Mutating a nanobody against an HNH endonuclease

The target is an HNH endonuclease: MKEDKAGKGAVRWADVIEITAVNLANKARATVASSNGQQVSRTVKNKDLRFAPADDFKKYIEALIKDQEGRCAITGIEMQHFGREDDPQLLCSLDRIDSDGHYEPGNLQIVCRFVNRWKSDTKDDEFRRLVALVRCAGDPG

The starting nanobody, numbered sequentially along its chain: QLQLVESGGGLVQAGGSMRLSCAASRNIRFLSMGWHRQAPGKQRELVAKILTTLIIYADSVKGRFTISRDNTKNTVYLQMNSLKVEDTAVYYCAALDFSSLETYWGQGTQVTVSS

All structures and binding outcomes here are computed predictions, with no affinity measurements behind them.

Q: What does T53R+F98L, in CDR2 and CDR3, do to the starting nanobody?

A: The predicted effect is positive, and this variant becomes the baseline. Binder T53 hydrogen-bonds to target R128, whereas R53 rests against R128 despite their like charges and forms a salt bridge with target D125. Binder L98 covers the same helical patch as phenylalanine did: target Y60, A63, L64 and D67. Binder K49 gains packing against target E69, and binder L101 loses its packing against Y60. This variant cannot separate the two mutations.

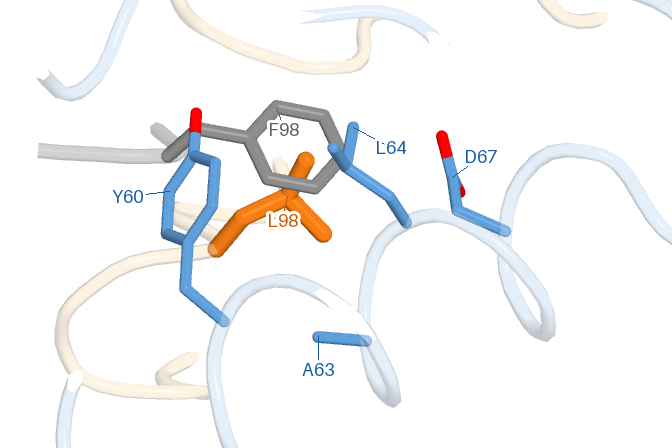
F98L with target Y60, A63, L64 and D67, showing the old side chain in gray, the new in orange and the target residues in blue. Only one of the repeated predictions is pictured each time, with dashes for its possible hydrogen bonds; the text follows the consensus of the predictions, so the two can differ.

Q: How does F30T in CDR1 fare?

A: It is predicted to be beneficial and is carried forward. Phenylalanine contacts target G106, while threonine touches both P105 and G106, and binder T52 now reaches target I97. A smaller side chain may let the nanobody settle closer to these target loops.

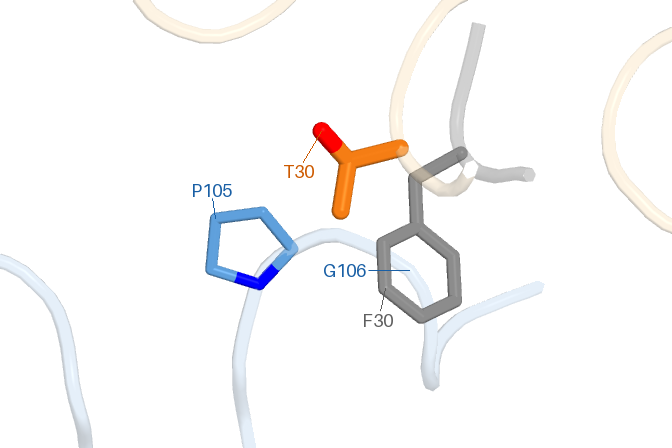
F30T beside target P105 and G106.

Q: What follows from L96R+S99F, both in CDR3?

A: The pair is expected to reduce affinity, so the baseline stands. Binder L96 grazes target D67, but arginine finds no lasting partner, despite its opposite charge. Binder F99 lies against target F51, Y60 and P105, where serine only brushes the last two. An unpaired charge or the ring's bulk could be the cost.

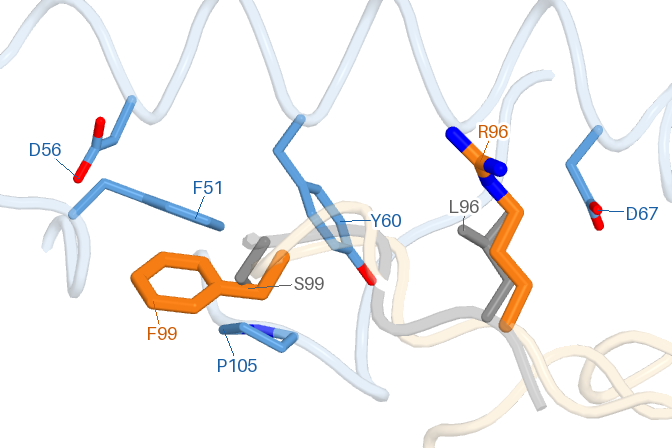
L96R+S99F with target F51, D56, Y60, D67 and P105.

Q: What about S99L alone?

A: It is predicted to be neutral and is not kept. Leucine meets target F51, D56 and Y60, so covering more of this partly aromatic surface brings no evident gain.

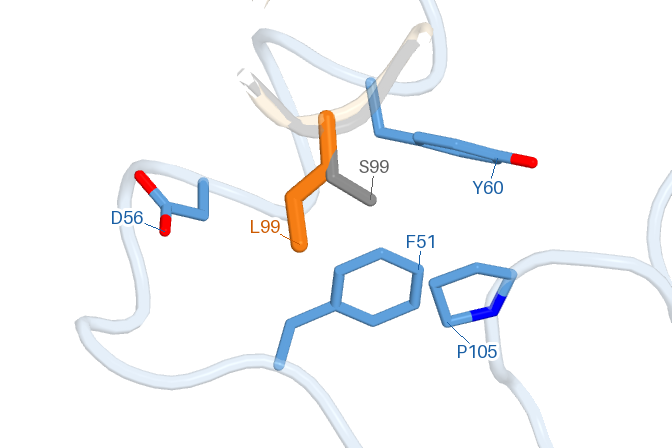
S99L near target F51, D56, Y60 and P105.

Q: How does T30S+S32N in CDR1 compare with the baseline?

A: The predicted effect is strongly negative, and the variant is dropped. It cannot be placed reliably on the target, so its contacts are unknown. In the baseline, binder T30 touches target P105 and G106, and binder S32 hydrogen-bonds to target D67. Losing threonine's methyl group or fitting a longer amide into serine's place might disrupt that arrangement.

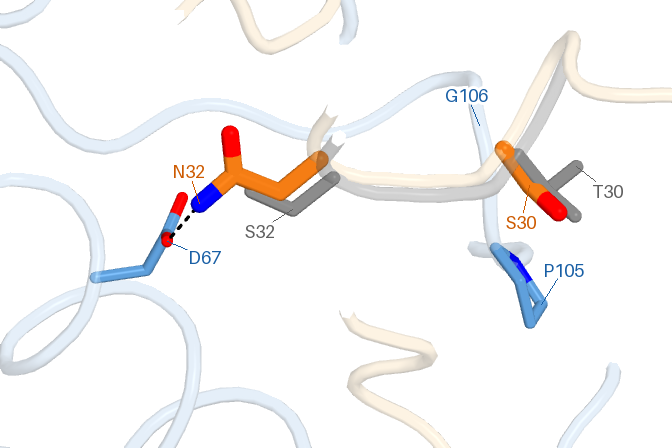
T30S+S32N with target D67, P105 and G106.

Q: What happens with T30W+S99M, in CDR1 and CDR3?

A: This variant is predicted to be deleterious and is set aside. Binder W30 keeps target G106 but loses P105, while binder M99 extends over target F51, Y60 and P105. Tryptophan repeats the contact pattern of the original F30, which suggests that large rings fit poorly there, though methionine may share the blame.

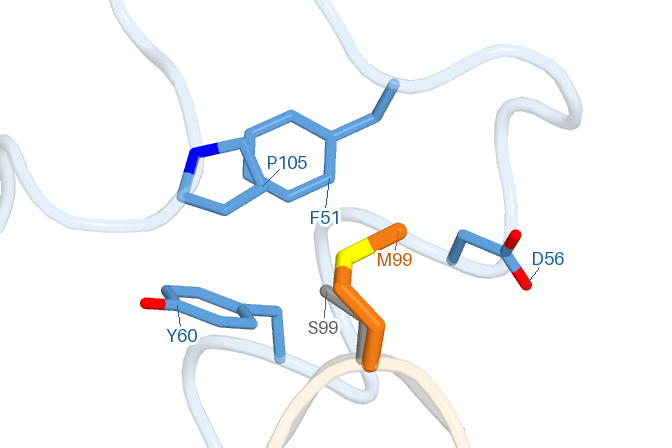
S99M beside target F51, D56, Y60 and P105.

Q: What is the effect of R53T+S99L, in CDR2 and CDR3?

A: The predicted effect is negative, so R53 stays. Threonine regains its hydrogen bond to target R128 but gives up the salt bridges that arginine makes in this baseline with target D124 and D125. Binder L99 contacts target F51, Y60 and P105. Because S99L alone is neutral, losing arginine's pairing with the acidic patch is the likely cause.

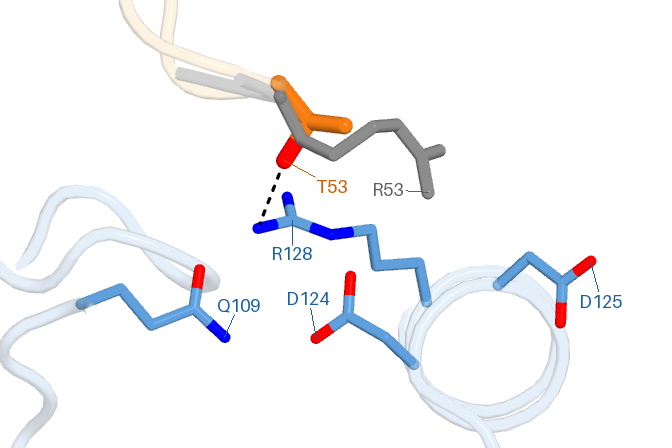
R53T with target Q109, D124, D125 and R128.

Q: How does L101F in CDR3 turn out?

A: It is expected to reduce affinity and is not adopted. Leucine only skims target A63, and phenylalanine presses against it more fully. That added contact does not explain the loss.

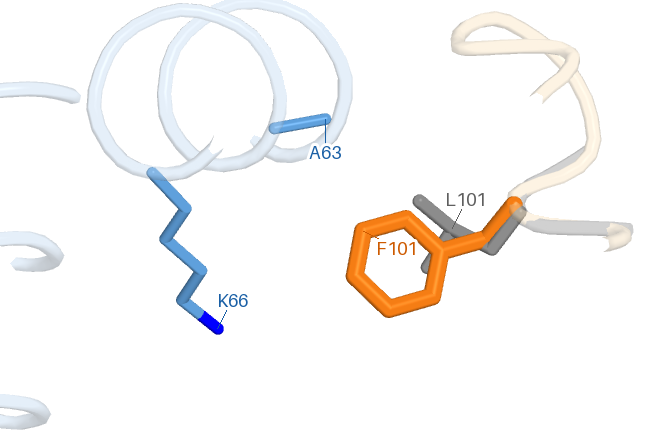
L101F near target A63 and K66.

Q: What does T52H in CDR2 do?

A: It is expected to enhance affinity and joins the baseline. Histidine retains threonine's contact with target I97 and also reaches target G106. Its flat, polar ring may fill the space between these loop residues better.

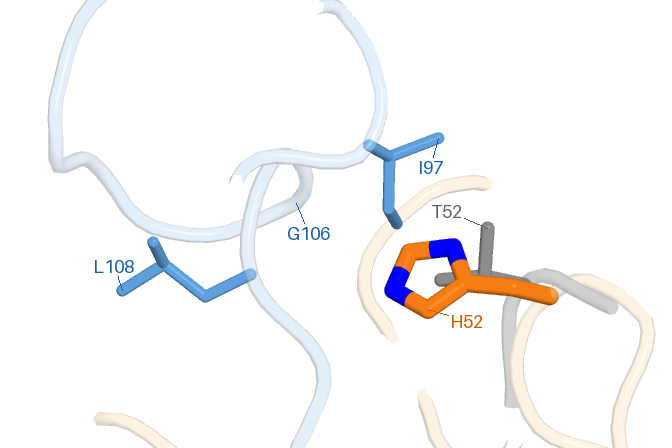
T52H with target I97, G106 and L108.

Q: With binder H52 in place, how does S99L fare?

A: Again it is predicted to be neutral, and serine stays. Leucine rests on target F51 and Y60, replacing serine's faint contacts with Y60 and P105 to no apparent advantage.

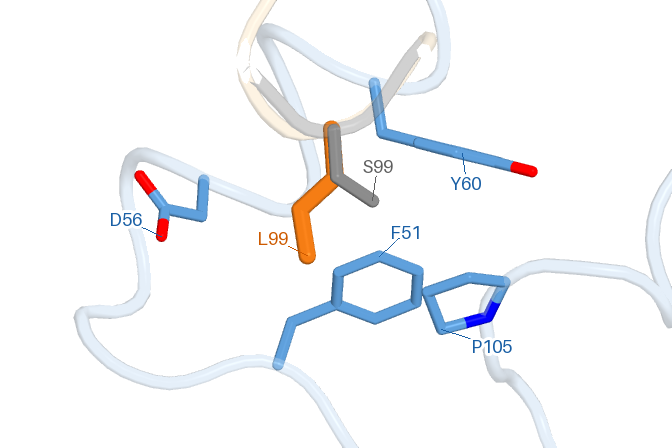
S99L alongside target F51, D56, Y60 and P105.

Q: What comes of L51G in CDR2?

A: The mutation is predicted to be deleterious and is discarded. Binder L51 has only glancing contact with target L64 and D67, and glycine keeps just the latter. The larger changes lie elsewhere: binder K49 loses its salt bridge to target D67 and its packing against E69, and binder T30 leaves target G106. New contacts from binder H52 to target D67, and from binder R53 to target I97 and Q109, do not compensate. Leucine may support a loop shape that flexible glycine cannot hold.

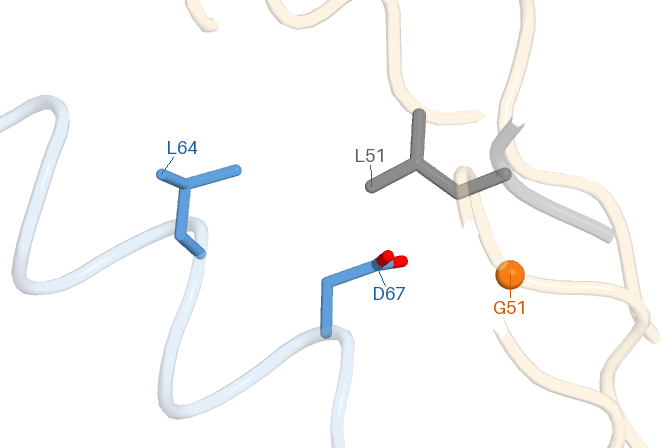
L51G beside target L64 and D67.

Q: And R29Y+I56R, in CDR1 and CDR2?

A: The predicted effect is negative, leaving the baseline unchanged. Binder Y29 lies against target G106 and hydrogen-bonds to its backbone, where R29 hardly reaches. Binder H52 also bonds to that backbone, while binder T30 shifts from G106 to target P105. Binder R56 trades isoleucine's packing against target Q68 and E69 for a salt bridge with E69, but sits near the positive target R71. Repulsion and lost packing may outweigh the new bonds, though neither mutation is tested alone.

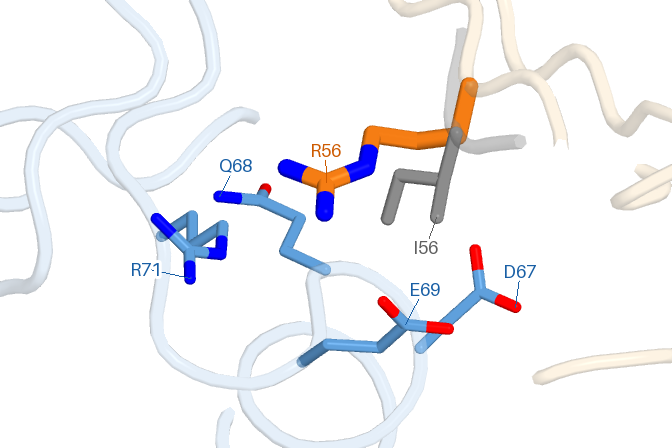
I56R with target D67, Q68, E69 and R71.

Q: What results from R29K+I55P, in the same two loops?

A: The pair is predicted to be beneficial and becomes the baseline. Binder K29, like arginine, only grazes target G106, and neither residue at binder position 55 holds a target contact. The contacts offer no explanation, although proline might stiffen CDR2 in a useful shape.

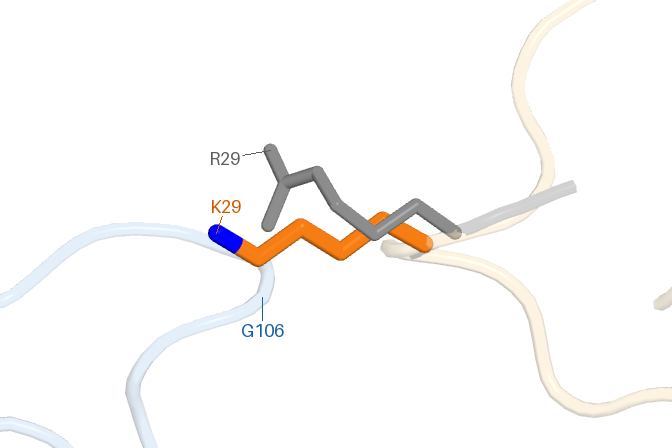
R29K near target G106.

Q: How does L54I+L98Y, in CDR2 and CDR3, compare?

A: It is expected to reduce affinity greatly and is rejected. No dependable model of this complex emerges. In the baseline, binder L54 sits against target Q68 and A73, and binder L98 against target Y60, A63, L64 and D67. Branching nearer the backbone at 54 or a hydroxyl-bearing ring at 98 could spoil the fit. A ring alone seems an insufficient reason, since the original F98 occupies that patch.

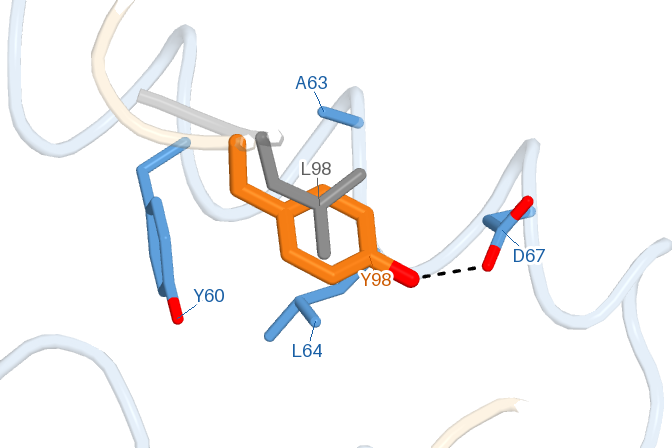
L98Y with target Y60, A63, L64 and D67.

Q: What does H52M+L54W do within CDR2?

A: It is predicted to be strongly deleterious, and neither mutation is kept. Binder M52 touches target I97 and G106, whereas H52 in this baseline touches only I97. Binder W54 keeps target A73 but loses Q68. Tryptophan may be too large for leucine's site, though losing histidine could also matter.

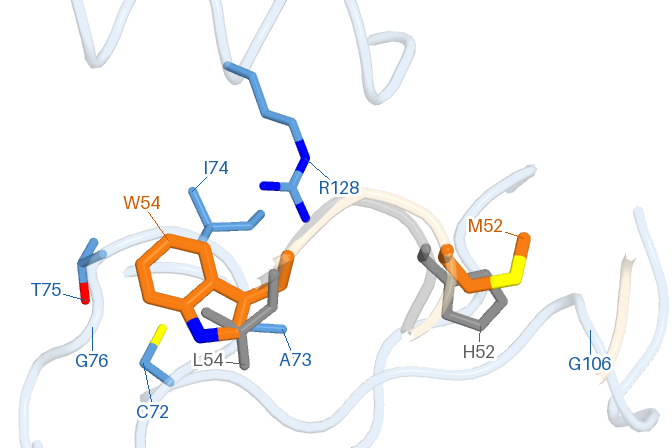
H52M+L54W with target C72, A73, I74, T75, G76, G106 and R128.

Q: What is the effect of I56Y in CDR2?

A: It is predicted to be neutral, so isoleucine remains. Tyrosine keeps target E69 and exchanges Q68 for R71, which binder L54 and the backbone of binder P55 now also contact. The trade appears even.

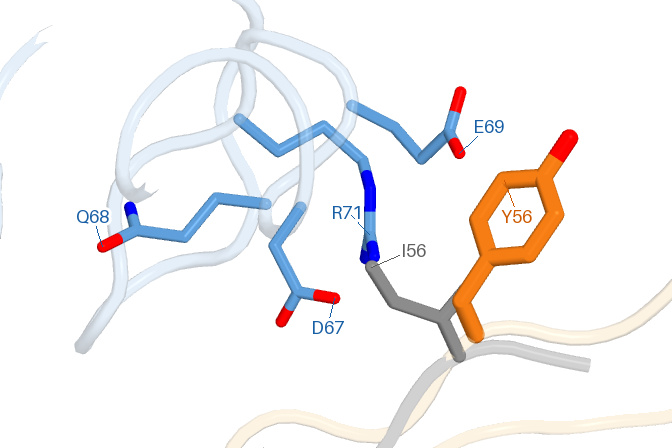
I56Y beside target D67, Q68, E69 and R71.

The best design overall carries R29K+F30T+T52H+T53R+I55P+F98L. Together these mutations are expected to enhance affinity greatly over the start, and the interface is modelled with confidence.

Its sequence is: QLQLVESGGGLVQAGGSMRLSCAASRNIKTLSMGWHRQAPGKQRELVAKILHRLPIYADSVKGRFTISRDNTKNTVYLQMNSLKVEDTAVYYCAALDLSSLETYWGQGTQVTVSS

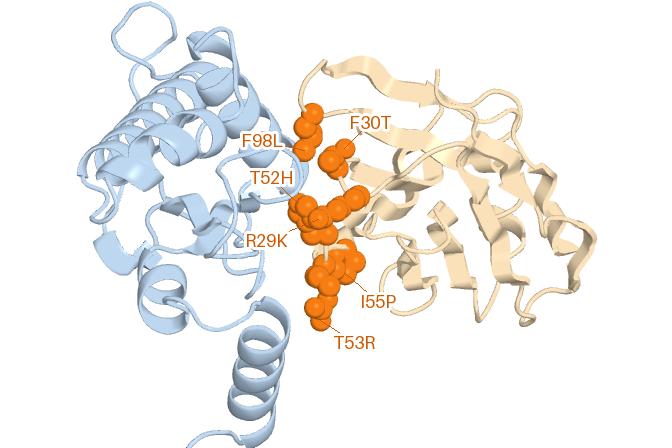
The final complex, with the target in pale blue, the binder in pale orange and side chains that differ from the start as orange spheres.

The predictions favor a binder that pairs with this target's acidic residues and packs beside them with moderately sized side chains. Binder S32 offers a small hydroxyl to target D67, binder K49 a positive charge to target D67 and E69, and binder R53 a long, positive side chain to target D125. Leucine suits binder position 98, against the target helix from Y60 to D67, and position 54, against target Q68 and A73. Along the target loops, the preference is for compact threonine at binder position 30, near G106, and histidine at 52, near I97. Binder position 56 accepts uncharged isoleucine or tyrosine, and K29 and P55 are favored as a pair.

The predictions argue against glycine at binder position 51, phenylalanine at 101 and large rings at 30. Arginine at 56 or 96, asparagine at 32, tyrosine at 98 and replacements for L54 also warrant caution, although each appears only alongside another mutation. Larger hydrophobic residues at 99 add contact without any predicted gain in affinity.